# Reviewing a helical minibinder against a DUF664 protein

The starting design was a 65-residue minibinder that laid two helices across a loop-rich surface of its target, a DUF664 domain-containing protein from Propionibacteriales.

Target sequence: MAGVKEELWAGLRAAREANLRKAEGLSEYDLRRPMTASGTNLLGVLKHLGGMECGYLGETFGRDLDRVIPGDEDWEGAADLWARPDESAGFIVDWYREACAHADATIAMLELDAPGWVGHWDEGHQATTLGAMMVRVLGEECRHGGQLDVVRELVDGTGDARDAEKDPEVRRAFVARVQAAADVFGPQQPH

Starting binder sequence: MERIIKRFRLQMRRQRGTLGRFLRALANTEGEKSREEYKLLIRFTLQSMERITKRFIKEVKEALE

Folding the sequences together gives this model.
């Protein structure tokens, strides 16, 4: 039976692969345009996840990634949440893969209870472990994976996290049923 | 130039904090396995600081041309 480290690591690899697939087959325009009122976009999510991979599963354990980190130029201005025009889709994907490889090297070198330090966390909460960081990064990959699912569907209708409803007519009927249930509660304001 | 200096200062501040934490932990740790882990992490951190410094120097030199 695989141990906890191996289970976390397998889960992390699977989440990364799924997230990369959600950005395949789209134009530069569709990969970077904002799809929500808050600006959520496909390349920005991958860029951000790369930073989380190399930060929490590298820097936290004294292992810096030997390059300029995309987005570090203006962290407070959210430079890690969108791709500049000079950062191609290929650049962002390569960045993400490189960050993930760096994280994997950290995981391979340390035990789950290996101590780490996250200097930018609130005082008194900065101490951590490899196991805690693997859980945190897996959570981030999965949470942002859900964002990618929705954003991809908004871009081109390809949101097949589940393939059960491939028939457009069945899907349309389901959506109508969901809407009808919401309509029971209606907007509160007649007027 | 300002971006280069700001990035360098941020990166070094993070690494100094991490190094200090690991050095203090090593000083207060008696188990052989745990001490070797902290020594490894300290070595990683020192190597990272060296690389950050080399990249900073290179970037500054390029910006001065």
């Amino acid at each position: 039976m695989a141990g906890v480290k191996e289970e976390l690591w397998a889960g992390l690899r699977a989440a990364r692969e799924a997230n990369l697939r959600k950005a395949e087959g789209l134009s530069e325009y569709d990969l970077r345009r904002p799809m929500t009122a808050s600006g959520t976009n496909l390349l920005g999510v991958l860029k951000h996840l790369g930073g989380m991979e190399c930060g929490y599963l590298g820097e936290t354990f004294g292992r810096d990634l030997d390059r300029v980190i995309p987005g570090d130029e203006d962290w407070e201005g959210a430079a890690d949440l969108w791709a500049r025009p000079d950062e191609s889709a290929g650049f962002i994907v390569d960045w993400y893969r490189e960050a993930c490889a760096h994280a994997d090297a950290t995981i391979a070198m340390l035990e789950l209870d290996a101590p780490g330090w996250v200097g930018h966390w609130d005082e008194g909460h900065q101490a951590t472990t490899l196991g805690a960081m693997m859980v945190r990064v897996l959570g981030e990959e999965c949470r942002h994976g859900g964002q990618l699912d929705v954003v991809r569907e908004l871009v081109d209708g390809t949101g097949d996290a589940r393939d059960a409803e491939k028939d457009p007519e069945v899907r349309r009927a389901f959506v109508a049923r969901v809407q009808a249930a919401a309509d029971v509660f209606g907007p509160q304001q007649p007027h | 130039m300002e971006r280069i200096i700001k990035r360098f200062r941020l990166q070094m501040r993070r690494q100094r904090g991490t190094l200090g934490r690991f050095l203090r932990a090593l000083a207060n740790t008696e188990g052989e396995k745990s001490r070797e882990e902290y020594k490894l992490l300290i070595r990683f951190t020192l190597q990272s600081m060296e690389r950050i410094t080399k990249r900073f120097i290179k970037e500054v030199k390029e910006a001065l041309e």

Binder residues F22, Y38, L41 and F44 covered a largely nonpolar patch around target F61, M109, L110 and P115, while binder R21 rested against target W117. Binder T45 and S48 hydrogen-bonded to the target backbone at G62, with S48 also reaching D64. Binder R7, R14, R51 and R55 faced an acidic stretch running from target E59 to V68.

Every statement about binding here comes from prediction, and the structures too were computed rather than measured. Each variant was compared with its parent, the best design up to that point.

## 1. Position 17

Changing G to L at position 17 sent computed binding down. The glycine, on the first helix, had only grazed target W117. The leucine variant could not be placed reliably on the target, so the contacts left the loss unexplained.

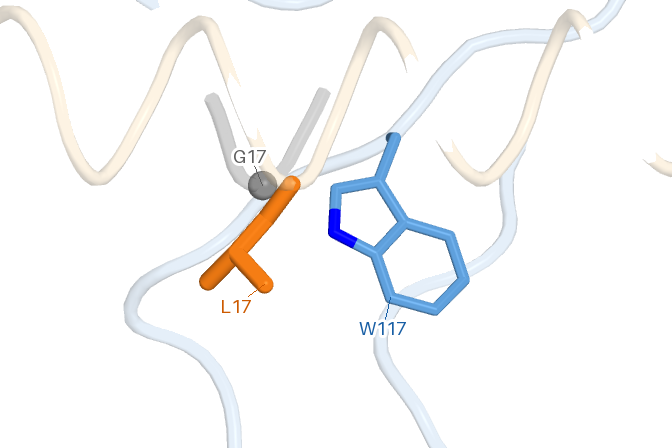
G to L at position 17 near target W117, with the old residue in gray, the new in orange and the target in blue. These views use one predicted model apiece and draw its polar contacts as dashes; the text counts only contacts that most of the models share.

## 2. Positions 14 and 38

With R to K at position 14 and Y to I at position 38, the variant scored below the parent. Binder R14 had formed a salt bridge with target E59, and Y38 had leaned on target P115. No dependable pose emerged. Lysine's shorter reach or the missing aromatic ring could have been responsible.

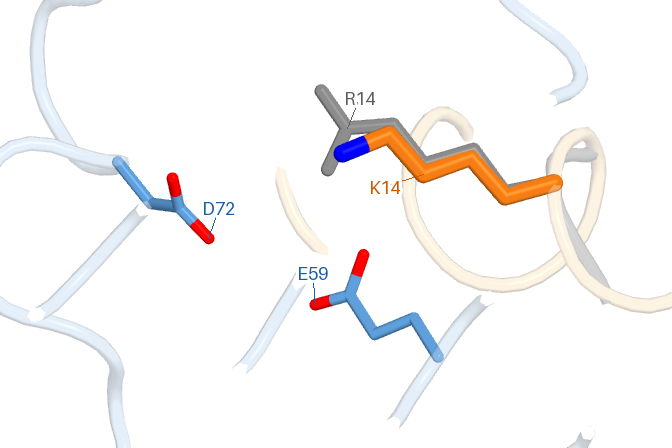
R to K at position 14, with target E59 and D72.

## 3. Positions 44 and 48

Pairing F to W at position 44 with S to H at position 48 lowered computed binding. Binder F44 had lain against target G62, R63 and M109, and S48 had hydrogen-bonded to the loop's backbone. The new pose was uncertain, but larger side chains may have crowded this close approach.

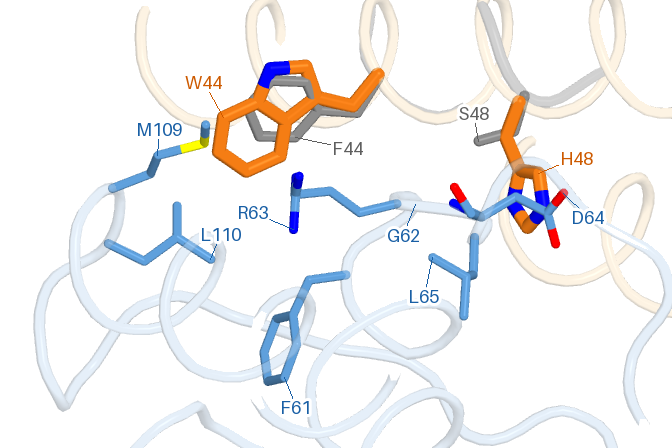
F to W at position 44 and S to H at position 48, overlaid on the parent's pose near target G62, R63, D64 and M109.

## 4. Position 21

The edit R to M at position 21 scored below the parent. Arginine had rested on target W117, whereas the methionine variant had no trustworthy placement. Arginine's flat, charged end may suit a tryptophan ring better than a flexible thioether does.

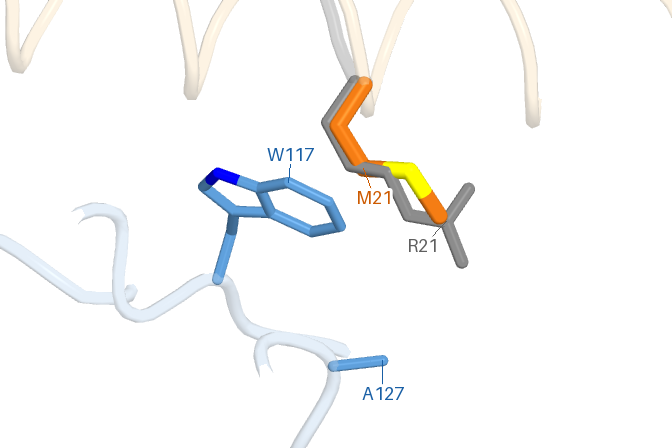
R to M at position 21, beside target W117 and A127.

## 5. Positions 51 and 55

After R to A at position 51 and R to L at position 55, computed binding went down. The arginines had hydrogen-bonded to the target backbone at D64 and D66 respectively, and R55 had also paired with the charge of D66. Neither replacement side chain can do this, which plausibly explains both the drop and the unresolved pose.

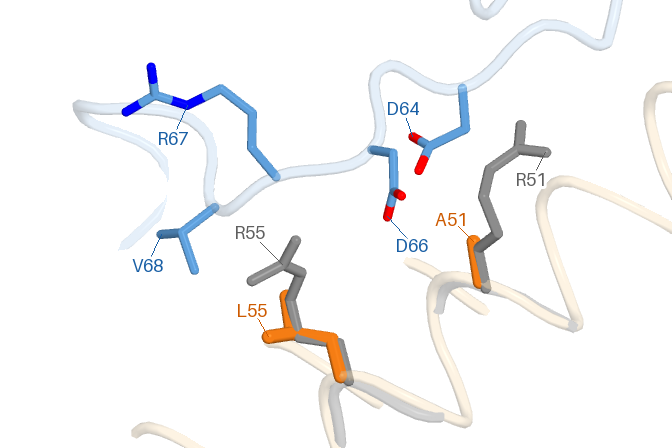
R to A at position 51 and R to L at position 55, overlaid on the parent's pose near target D64, D66, R67 and V68.

## 6. Positions 21 and 40

A variant carrying R to I at position 21 and L to V at position 40 scored below the parent. Binder R21 had contacted target W117, while L40 had only brushed target L110. No reliable pose was found. Branched isoleucine may have matched the tryptophan poorly, though its effect was not isolated.

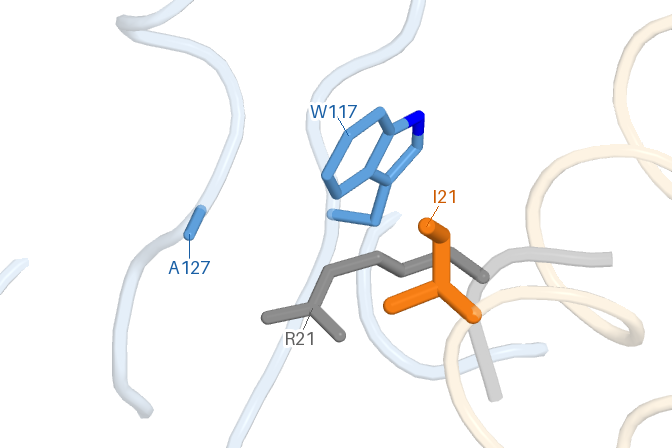
R to I at position 21, with target W117 and A127.

## 7. Positions 18 and 40

Together, T to F at position 18 and L to R at position 40 reduced computed binding. Binder T18 had made glancing contact with target E59, G62 and W117, as had L40 with target L110. Phenylalanine may have been too bulky, or arginine ill suited to a nonpolar neighbor, but the pose was too doubtful to tell.

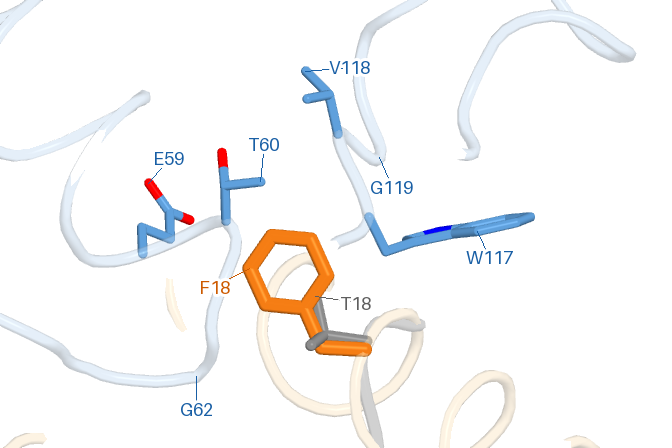
T to F at position 18, overlaid on the parent's pose near target E59, T60, G62 and W117.

## 8. Positions 41 and 55

With L to A at position 41 and R to Y at position 55, computed binding fell. Binder L41 had nestled among target F61, L110 and P115. Although the new placement was unclear, alanine probably left that patch underfilled, and tyrosine could not replace the salt bridge to target D66.

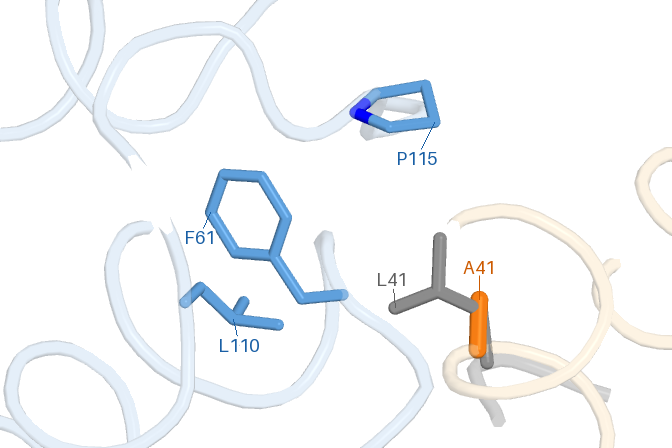
L to A at position 41, among target F61, L110 and P115.

## 9. Positions 40 and 41

The combination of L to E at position 40 and L to V at position 41 scored below the parent. Both leucines had bordered target L110, with L41 much more engaged. The variant had no settled pose. A shorter side chain on the nonpolar patch, or an added acid facing an acidic target, could account for the loss.

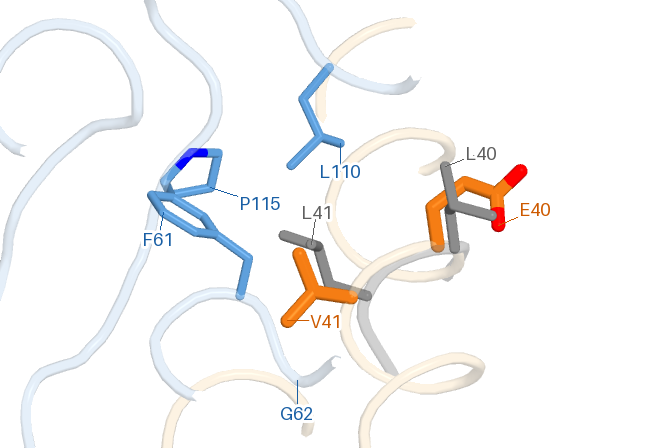
L to E at position 40 and L to V at position 41, overlaid on the parent's pose near target F61, L110 and P115.

## 10. Position 11

Changing Q to R at position 11 sent computed binding up sharply, and this variant became the parent. Glutamine had made no lasting contact, whereas arginine formed salt bridges with target E59 and D72. Its length and positive charge likely suited this acidic region. Elsewhere, binder E37 settled against target A114.

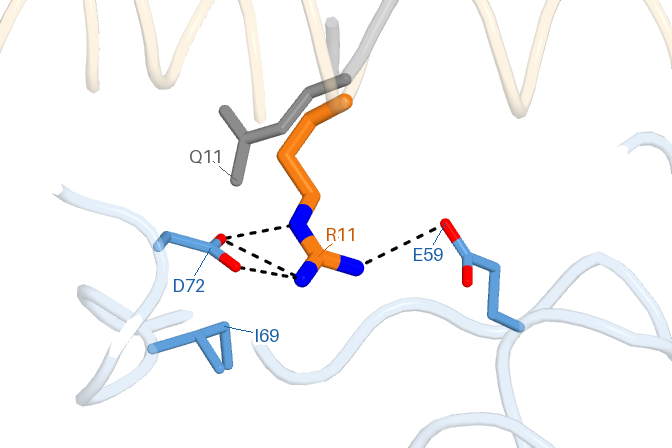
Q to R at position 11, with target E59, I69 and D72.

## 11. Positions 11 and 55

The variant with R to V at position 11 and R to A at position 55 scored far below the parent. It lacked the side chains that had bridged to target E59, D72 and D66, and could not be positioned with confidence. Removing positive charge from both helices probably loosened the modelled hold on the acidic stretch.

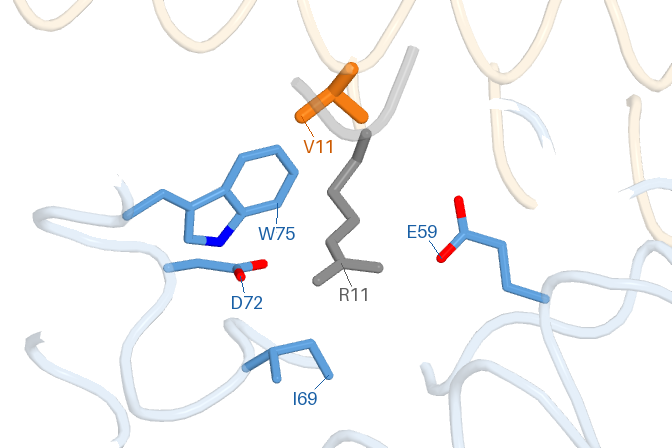
R to V at position 11, near target E59, I69, D72 and W75.

## 12. Positions 55 and 59

Editing the binder from R to H at position 55 and E to D at position 59 brought computed binding down. Histidine hydrogen-bonded to target D66 but lacked arginine's salt bridge, and binder D59 lost the glutamate's faint contact with target V68. Binder R11 also traded its salt bridges for a hydrogen bond to the backbone of target L65. Weaker charge pairing was a likely cause.

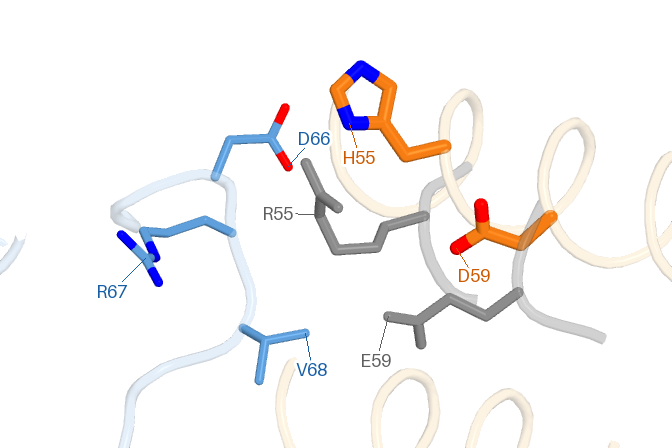
R to H at position 55 and E to D at position 59 of the binder, with target D66, R67 and V68.

## 13. Positions 22 and 45

After F to L at position 22 and T to N at position 45, computed binding dropped steeply. Binder F22 had covered target F61 and G116, and T45 had shared a backbone-to-backbone hydrogen bond with target G62. No credible pose remained. Leucine may have covered less of the patch, while asparagine could have disturbed the backbone bond only indirectly.

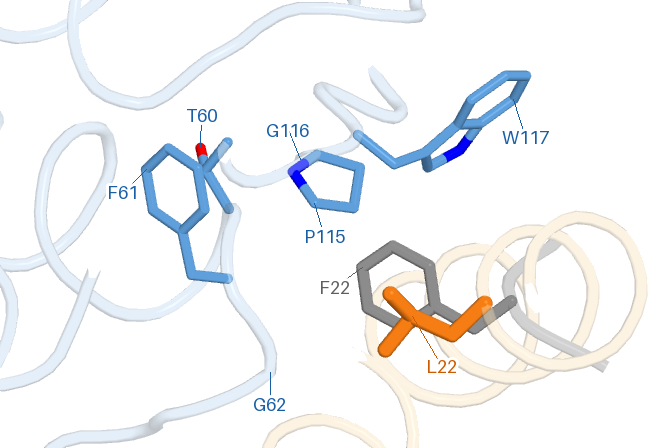
F to L at position 22, near target F61, P115, G116 and W117.

## 14. Position 55

On its own, R to W at position 55 scored below the parent. Tryptophan lay against target V68, giving up the salt bridge and backbone hydrogen bond to target D66. Binder R11 lost its salt bridges and E37 left target A114, although R14 gained a bridge to target D72. Nonpolar contact apparently could not substitute for arginine's polar interactions here.

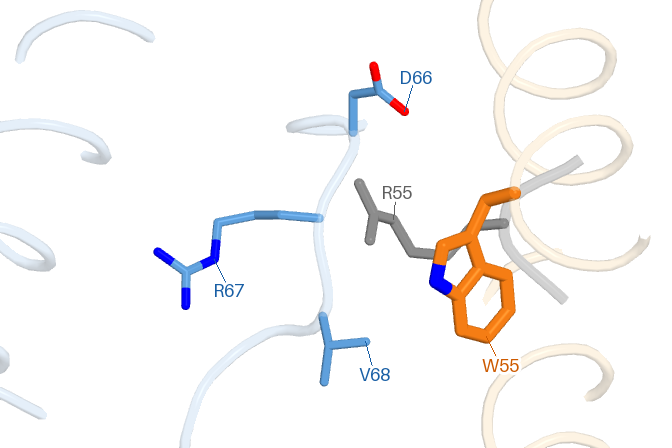
R to W at position 55, beside target D66, R67 and V68.

## 15. Position 15

With Q to M at position 15, computed binding went up, and the edit was carried forward. Glutamine had only skimmed target E59 and G62 to D64, while methionine fitted against E59 and G62. That closer fit seemingly outweighed the loss of binder R11's bridge to target E59. Binder R55 also shifted its packing from target R67 to D66.

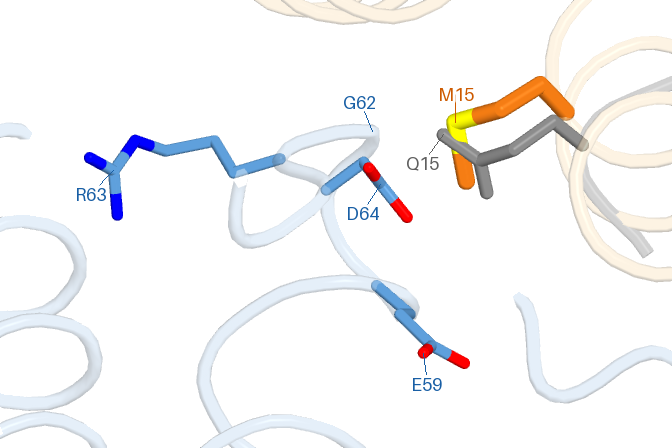
Q to M at position 15, with target E59, G62, R63 and D64.

## 16. Positions 25 and 37

The variant combining A to L at position 25 and E to Q at position 37 scored above the parent and replaced it. Leucine reached target P115, which alanine had not. Glutamine stayed against target A114 while removing a negative charge near target D113. Added packing, relieved repulsion or both may have helped. Binder R55 also regained contact with target R67.

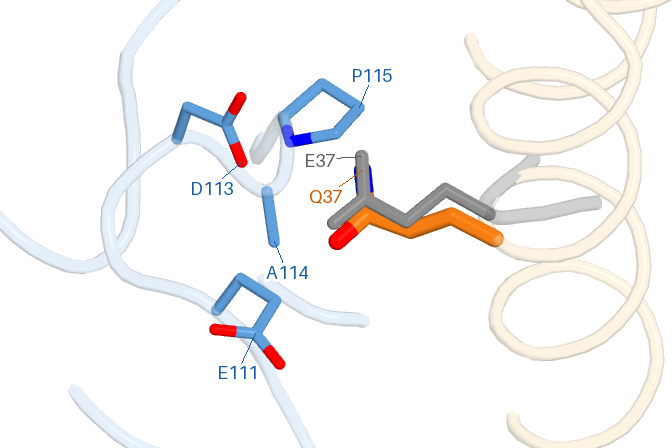
E to Q at position 37, near target E111, D113, A114 and P115.

## 17. Positions 21 and 51

Making R to Y at position 21 and R to S at position 51 raised computed binding, and both edits were kept. Tyrosine retained the contact with target W117 and extended it to G116 and A127, while serine only grazed target D66, where arginine had rested. Binder R7 gained a salt bridge to target D72, and T18 closed onto target W117. The flat ring plausibly offered what methionine and isoleucine had not, though it was never tested alone.

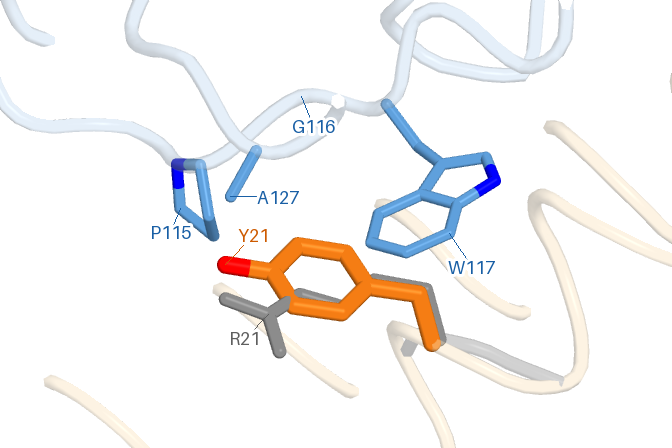
R to Y at position 21, with target P115, G116, W117 and A127.

## The resulting design

Variant 17 was the best overall and scored far above the start. It carried R11, M15, Y21, L25, Q37 and S51, and its interface was predicted with confidence. Binder R11 had by then changed partners, bridging to target D64 and hydrogen-bonding to the backbone of target L65 and R67.

Final binder sequence: MERIIKRFRLRMRRMRGTLGYFLRLLANTEGEKSREQYKLLIRFTLQSMESITKRFIKEVKEALE

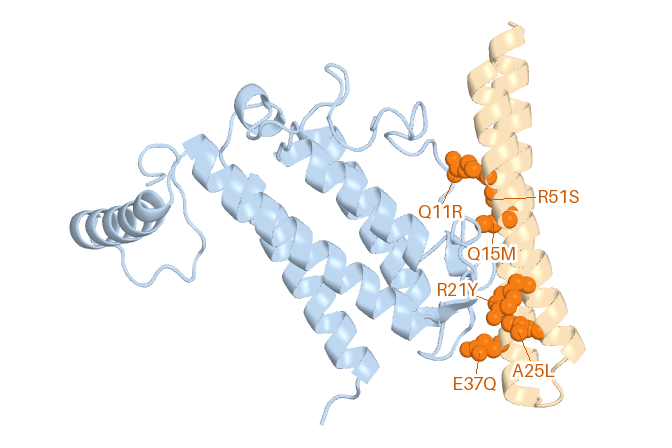
The whole final complex, with the target in pale blue, the binder in pale orange and side chains that differ from the start as orange spheres.

## What this target wants from a binder

Along the target's acidic stretch from E59 to D72, the predictions favored long, positive side chains. The evidence was clearest for arginine at binder positions 11 and 55, with R7 and R14 also forming salt bridges. Methionine was preferred to glutamine at position 15, and arginine at 51 was dispensable alongside Y21.

Over target F61, L110, P115 and W117, the favored binders kept aromatic rings at 22, 38 and 44 and leucine at 41. Paired edits also supported tyrosine at 21, leucine at 25, neutral glutamine at 37, and keeping the compact T45 and S48 against the target backbone.

The predictions argued against replacing binder R11 or R55, placing leucine at 17, or using aliphatic side chains at 21. Less certainly, because those edits came in pairs, they discouraged shrinking F22 or L41, enlarging positions 18, 44 or 48, and leaving an acid beside target D113.